# Design review: a minibinder against a Clostridium chemotaxis transducer

The target is a methyl-accepting chemotaxis sensory transducer from Clostridium, and the sequence used here may cover only one domain of the protein.

Target sequence: MNIFKKKKTTNNQIEEKNLNTEIEMAQEQNDESVNSATIDKVNILKNKTENINDSLKTLSDSVSLLTTSTNNNSKELSNTKNILTGFSSSMEGLAENITNVHIKVLDSEKIADSGLNVIDNLDTSLKDLESSFTVSNSTVNSLVSKLESVNLITDSISQIANQTNLLSLNAAIEAARAGEAGKGFSVVAGEVKRLAENSESAVKSITKILDEIKEDILRTSKAMDTGNSALKIQHNSLSDAKTSFSDIKSSIENAADEINTCITNLVTAYEAKDTVISCVDSLEKNYAEHESLTSEIASTIDSKCNEIQAISSELSEI

The site lies across two helical stretches of the target. One runs from about Met91 to Ile111 and mixes nonpolar side chains, such as Ala95, Ile103 and Leu106, with polar ones, including the acidic Glu92, Glu96 and Asp107. The other contributes Asn260 and a largely hydrophobic strip of Ile263, Leu266, Val267 and Tyr270.

The starting design is a 66-residue minibinder: GKELIYEANSKYYQNSIYWDKEEARLYVYDEDGNLVHTKQADKPGPDMSKVDLYALIIELREELAQ

Structure prediction before any mutation:
């Protein structure tokens, strides 16, 4: 009985020791498996946390670049507004200059009209001068006719003087034939002969004067022909001057039309400048909104960085 | 006439031009001070730029020259 009981007790102690060892190994193996799975999960979370932190740093750099870009763009818009203010001032100065040129163009039109008036007065004076030359030419022709009439009278007186001279010669011959009875008659015949000779000498003097008058008439007629030629030249010059003033007037009218186009285009440009100012004001509003948004995003990134650091710190304690 | 905006610097056009912003109207006076012409703007006076005023003066002068 005791040998069997002792042997049986010895076998139970060995089995119980082996079972306890198997239980302890199974618990250690289970604990190692749970710890290994936990460590693997913690390492996965650490890696994910590092990746998020890297992403947040990249986002922070991008937001910083956006902030700088927004500030630079706002500065450029402010400079653009300053440029537009100067442009407005320049356009106002140009409008004043155009207005000053316009009044000069209107003055020039009046000057051209005054020039045409002077040409009309010259045309009237030229026509009066032509009429005076026509009358003078008619007078010269009348003088030629009268001179020819005086020549005929002078020729008749010459013939009378020659006949008188001949009659006196015949009377002197007859007086000589009558001897002493004809002596008184002979003195009268000699006196009549001298009167005839004096008359012929007077006729020669008149003829010489008539020849001199004829030469003066021919010189006058030539001078009038020269004057008529000058009048024709003046008429052409006057016509050319009239055409020139008419062309000047047309050019001035075209300049006035161009001035109207210039001021109209300037009004349009000024309105377009106002539209650009409205666009700049709208862009300034948009960049103010962009600055507010980037500030919000930066705050969110900072908050997420703090959360990730807290998660990282907790993971390190495990 | 409220404000002198243009005084003639011209041999043939010796007028003074005044702008009344409230009436939106130009007034033209001769060298003796007589009112010879007015021109009404298409916009209220506060909406008229200096460029608009000079354009209106050009229109007014062309009316006087015709």

Its helix meets both stretches through Lys50, Val51, Tyr54, Ala55, Ile58, Arg61 and Glu62, with Ser49 just ahead of the first turn. Binder Tyr6, on the first strand, and the loop from Asn9 to Tyr13 cover the target between Thr99 and Ile111.

Nothing here has been assayed: all structures and all effects on binding are a model's predictions. Each variant makes one swap in the parent, meaning the best design up to that point.

## The start of the binder helix

Lys50Leu changes the first residue of the binder helix, and predicted binding moves upward. Both the lysine and the leucine rest against target Glu92. Although a lysine could pair with that glutamate, no salt bridge is modelled, so a compact nonpolar side chain may serve better here, and leucine also suits a helix.

Elsewhere, binder Ile57 gains contact with target Thr99, binder Tyr6 stops packing against target Asn100, and binder Arg61 loses its hydrogen bond to the backbone of target Thr99. The benefit may therefore involve a small adjustment of the whole interface. Lys50Leu is carried forward in the new parent.

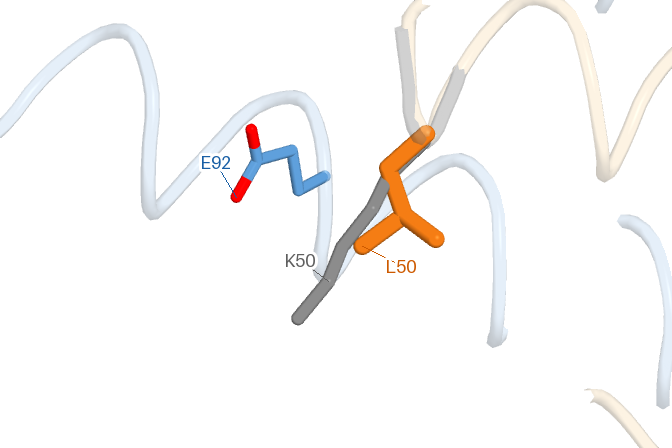
Lys50Leu beside target Glu92, with the old side chain in gray, the new one in orange and the target residue in blue. Dashes in these pictures mark polar contacts in a single prediction; the description keeps to bonds found in a majority of the models.

## The binder loops

Asn9Trp, in the loop after the binder's first strand, looks like a large downgrade when checked in silico. In the parent, the backbone of Asn9 forms a hydrogen bond with target Lys104. The variant adopts a different pose, in which the tryptophan only grazes target Ala256. A backbone bond could in principle survive a change of side chain, so the likely problem is loop shape: asparagine readily adopts turn conformations that suit tryptophan poorly.

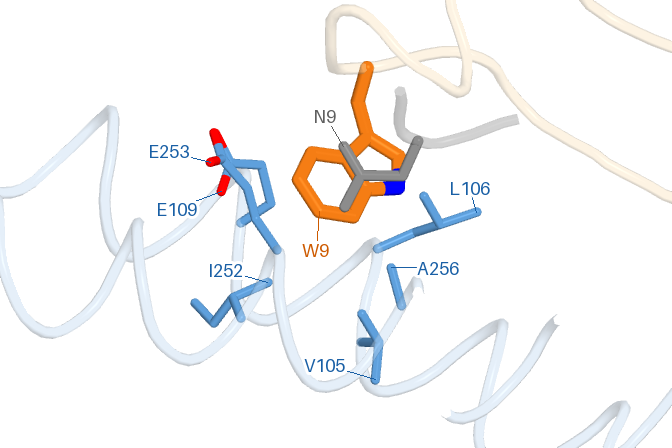
Asn9Trp, with the old binder laid onto the new pose, near target Val105, Leu106, Glu109, Ile252, Glu253 and Ala256.

Ser49Thr is evaluated in the loop leading into the binder helix, and the computed call is strongly unfavorable. The serine lies against target Tyr270, whereas with threonine the model cannot place the binder reliably. Threonine keeps the hydroxyl and adds a methyl group close to the backbone. That branch may crowd the target's ring or strain the entry to the helix, though there are no variant contacts to confirm either idea.

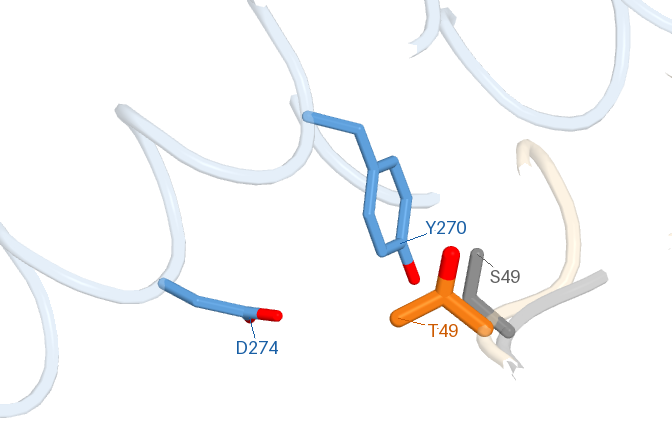
Ser49Thr laid onto the parent's pose, with target Tyr270 and Asp274.

For Lys11Arg, back in the binder's earlier loop, the predicted verdict is severely destabilizing for binding. Lys11 makes a backbone hydrogen bond to target Asp107 in the starting design but only brushes that residue in the parent. The arginine variant has no dependable docking arrangement. The swap preserves the positive charge at a position with little contact, so the contacts do not explain a loss this large.

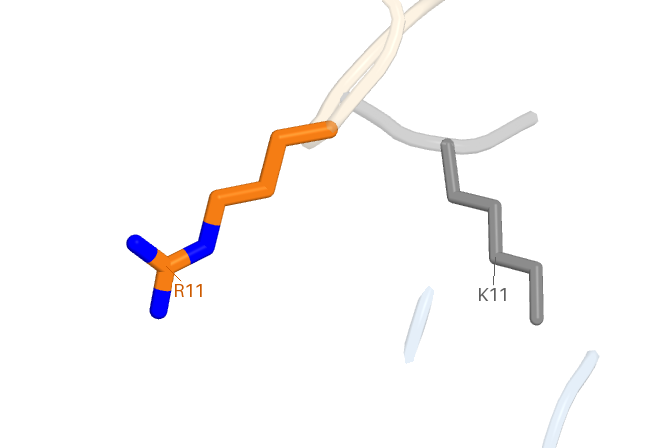
Lys11Arg, with no target residue close enough to be drawn.

## The face of the binder helix

Tyr54Thr puts a small side chain on the binder helix, and modelled binding goes sharply downward. The tyrosine spreads across target Ala95, Glu96 and Thr99, and without it the binder's placement becomes uncertain. Threonine is probably too short to cover the same surface, and its branched side chain is also less comfortable in a helix.

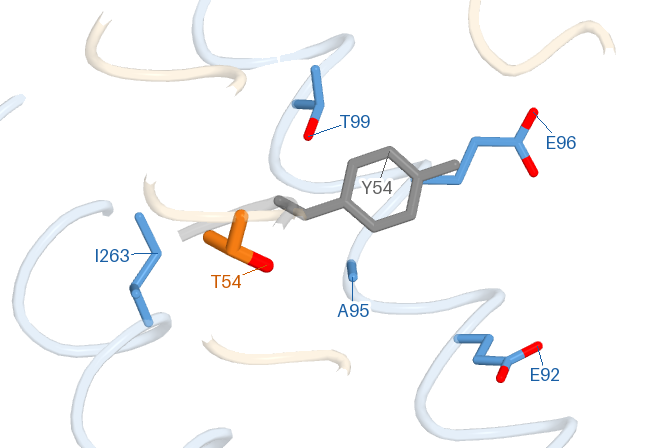
Tyr54Thr with target Glu92, Ala95, Glu96, Thr99 and Ile263.

An in silico check of Glu62Tyr, farther along the binder helix, points to a major downgrade. The glutamate lies against target His102 and forms hydrogen bonds with both that histidine and target Asn260, linking the two stretches of the site. Tyrosine makes neither bond and has only a glancing contact with the histidine. Binder Tyr6 also loses its contact with target Thr99 and its hydrogen bond to target Asn100, while binder Ile57 comes away from Thr99. A carboxylate can accept hydrogen bonds from two partners at once, and a bulky phenol apparently cannot reproduce that geometry.

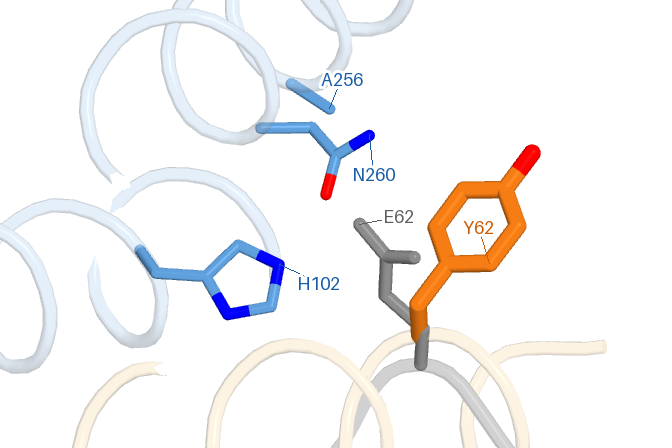
Glu62Tyr with target His102, Ala256 and Asn260.

## The loop around target Asp107

Tyr12Lys exchanges a ring in the binder loop for a flexible, charged chain, and the prediction is heavily unfavorable. Tyr12 covers target Asp107, Lys110 and Ile111. The variant docks differently, leaving the lysine in marginal contact with target Asp257. A positive charge might seem a good match for Asp107, but it would also sit near Lys110, and the result suggests that the ring's broad surface matters more.

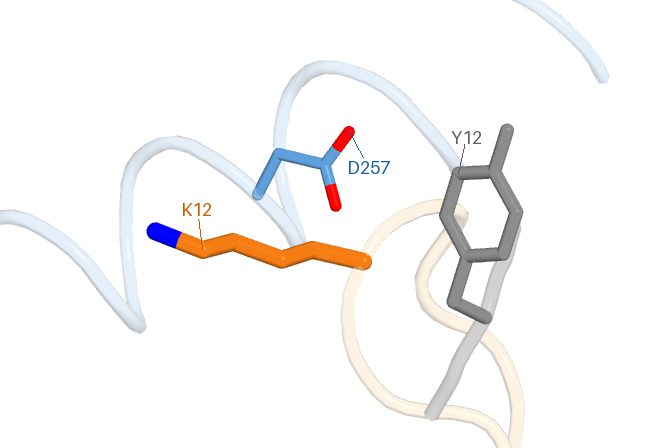
Tyr12Lys, with the old binder laid onto the new pose, near target Asp257.

The change Ser10Gly, in the same loop, is computed to be highly destabilizing for binding. Binder Ser10 forms a hydrogen bond with target Asp107. In the variant the pose changes, and the glycine has no consistent partner on the target. Glycine removes the hydroxyl and makes the backbone more flexible, and either effect could loosen the loop's hold.

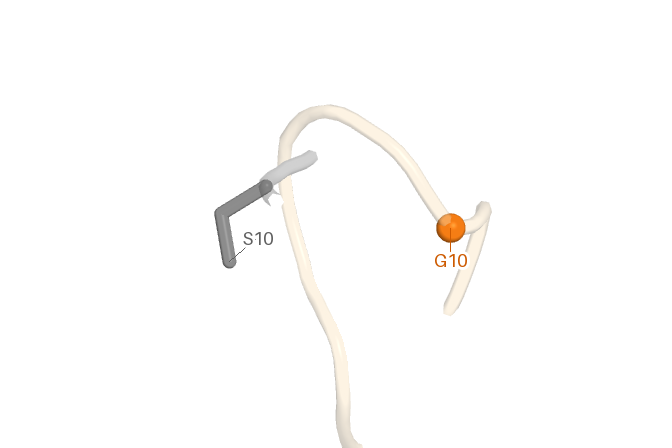
Ser10Gly, with the old binder laid onto the new pose and no target residue near enough to be drawn.

With Tyr13Trp, the direction of predicted binding is steeply downward. Binder Tyr13 nestles among target Ile103, Leu106, Asp107 and Lys110, but the tryptophan variant yields no trustworthy complex. Aromatic character alone seems insufficient. The larger indole may not fit this space, and it lacks the hydroxyl that suits tyrosine to a boundary between nonpolar and charged residues.

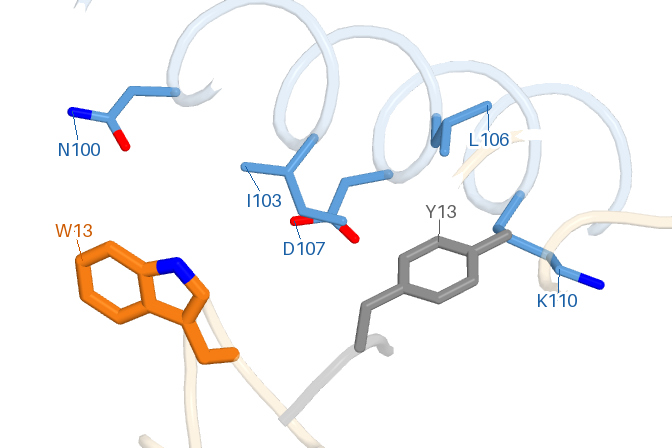
Tyr13Trp laid onto the parent's pose, with target Asn100, Ile103, Leu106, Asp107 and Lys110.

## Along the binder helix and its approach

Leu50Phe revisits the first position of the binder helix and reads as a large downgrade in silico. Leucine sits against target Glu92, while phenylalanine leaves the model unsure where the binder belongs. Taken with Lys50Leu, this argues against a simple preference for hydrophobicity. Lysine and leucine both have aliphatic chains that can adjust their shape, and a wide, rigid ring may be harder to accommodate.

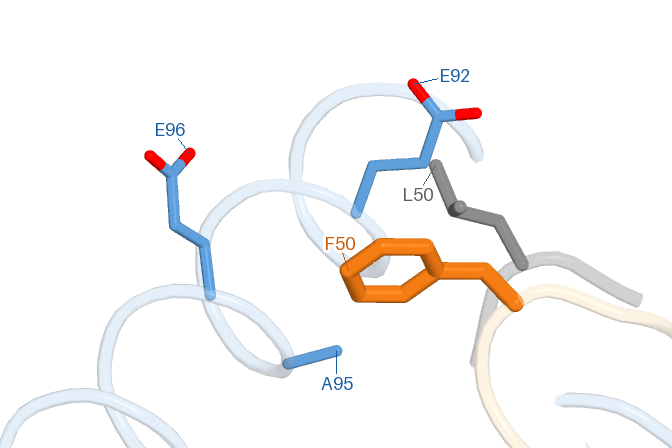
Leu50Phe with target Glu92, Ala95 and Glu96.

Arg61Glu reverses a charge late in the binder helix, and the modelled effect on binding is very unfavorable. In the parent, the arginine leans on target Ile103. No reliable arrangement emerges with glutamate. Its shorter chain offers less nonpolar surface to the isoleucine, and it adds a negative charge beside binder Glu62, facing a target helix that already carries several acids. Either could contribute.

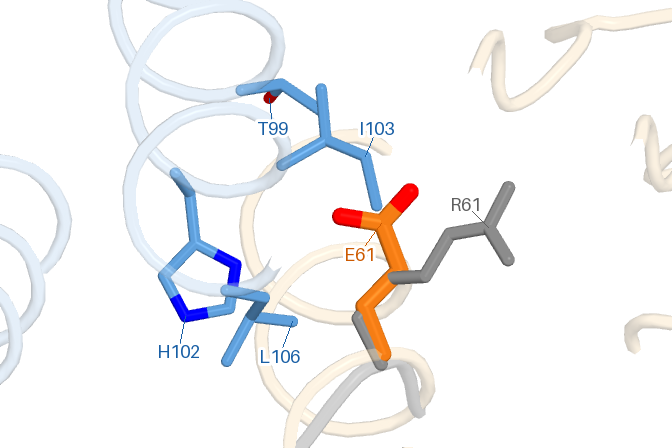
Arg61Glu laid onto the parent's pose, with target Thr99, His102, Ile103 and Leu106.

Val51Ala trims a side chain in the first turn of the binder helix, and the model's verdict is strongly destabilizing for binding. The valine reaches both stretches of the target, touching Glu92 and Ala95 on one and Leu266, Val267 and Tyr270 on the other. The alanine variant has no well-defined position on the target. Removing two methyl groups probably leaves a gap where the valine acts as a hydrophobic anchor.

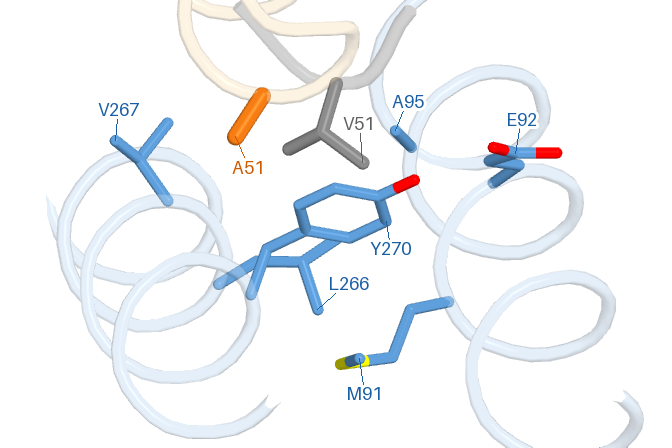
Val51Ala laid onto the parent's pose, with target Met91, Glu92, Ala95, Leu266, Val267 and Tyr270.

Ala55Leu adds bulk one turn along the binder helix, and expected binding falls a long way. The alanine sits against target Ile263, and with leucine the model finds no convincing fit. Leucine suits the hydrophobic chemistry of this strip, so size is the likelier problem: the helices may approach too closely to admit a side chain that large.

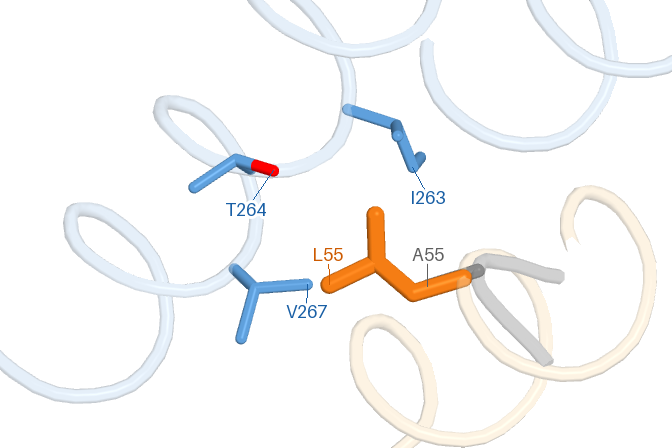
Ala55Leu laid onto the parent's pose, with target Ile263, Thr264 and Val267.

Checked in silico, Arg61Tyr looks like an upgrade for the binder. The tyrosine contacts target Ile103, as the arginine does. Around it, binder Tyr6 and Ala8 gain contact with Ile103, while binder Tyr13 gives up its own contact there and binder Ile57 leaves target Thr99. A neutral ring plausibly covers the isoleucine better than a charged chain. That reading fits the order at this position, with tyrosine ahead of arginine and the short, charged glutamate far behind. Arg61Tyr joins Lys50Leu in the parent.

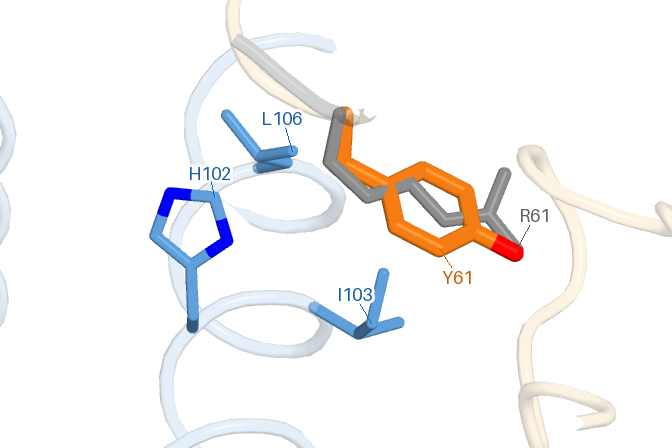
Arg61Tyr with target His102, Ile103 and Leu106.

Ser49Asn is evaluated on this new parent, and the predicted call is neutral. The binder's asparagine rests against target Tyr270 just as the serine does. Since asparagine is tolerated and threonine, in the earlier parent, is not, branching next to the backbone seems a likelier obstacle than size. All three residues commonly cap helices, so capping alone would not separate them. The parent keeps Ser49.

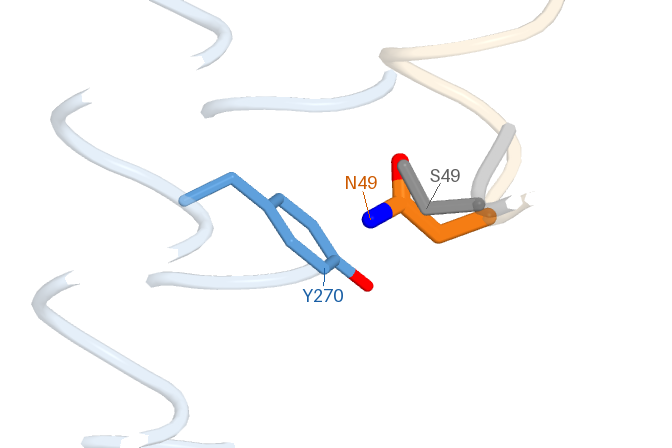
Ser49Asn beside target Tyr270.

## The whole interface

The best design overall is Lys50Leu/Arg61Tyr. It is predicted to be a far better binder than the starting design, and its interface is modelled with confidence.

Final sequence: GKELIYEANSKYYQNSIYWDKEEARLYVYDEDGNLVHTKQADKPGPDMSLVDLYALIIELYEELAQ

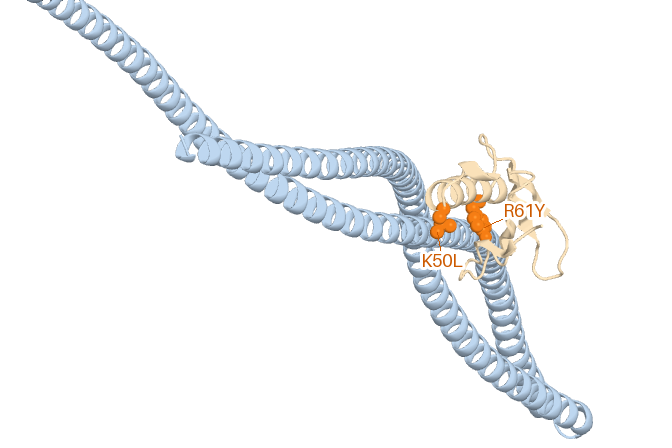
The final complex, with the target in pale blue, the binder in pale orange and the Lys50Leu/Arg61Tyr side chains as orange spheres.

The predictions favor a binder helix that fits closely across both stretches of the site. On the binder, that means valine at 51 to fill the space between them, a small residue at 55 against target Ile263, and a broad ring at 54 over target Ala95, Glu96 and Thr99. Binder Glu62 supplies hydrogen bonds to target His102 and Asn260. Both predicted gains replace a positively charged residue with a neutral one suited to packing: leucine at 50 beside target Glu92, and tyrosine at 61 on target Ile103.

In the binder loops, the model prefers the original Asn9 to Tyr13 segment, with Ser10 bonding to target Asp107 and the two tyrosines covering the target from Leu106 to Ile111. Binder position 49 accepts serine or asparagine. Some features of the final model remain untested, including binder Ile58 against target Thr99, His102 and Ile263. The same goes for the charges around target Glu271, which forms a salt bridge with binder Lys43 but also lies near the like-charged binder Asp52.

The predictions argue against shrinking binder positions 51 or 54, putting leucine at 55, placing aromatic rings at 9, 50 or 62, and introducing an acid at 61, glycine at 10 or lysine at 12. Most of these warnings rest on a single substitution, and where the pose is uncertain, so is the cause. Chemical similarity is a weak safeguard on this target, since Ser49Thr, Lys11Arg and Tyr13Trp all bring large predicted losses.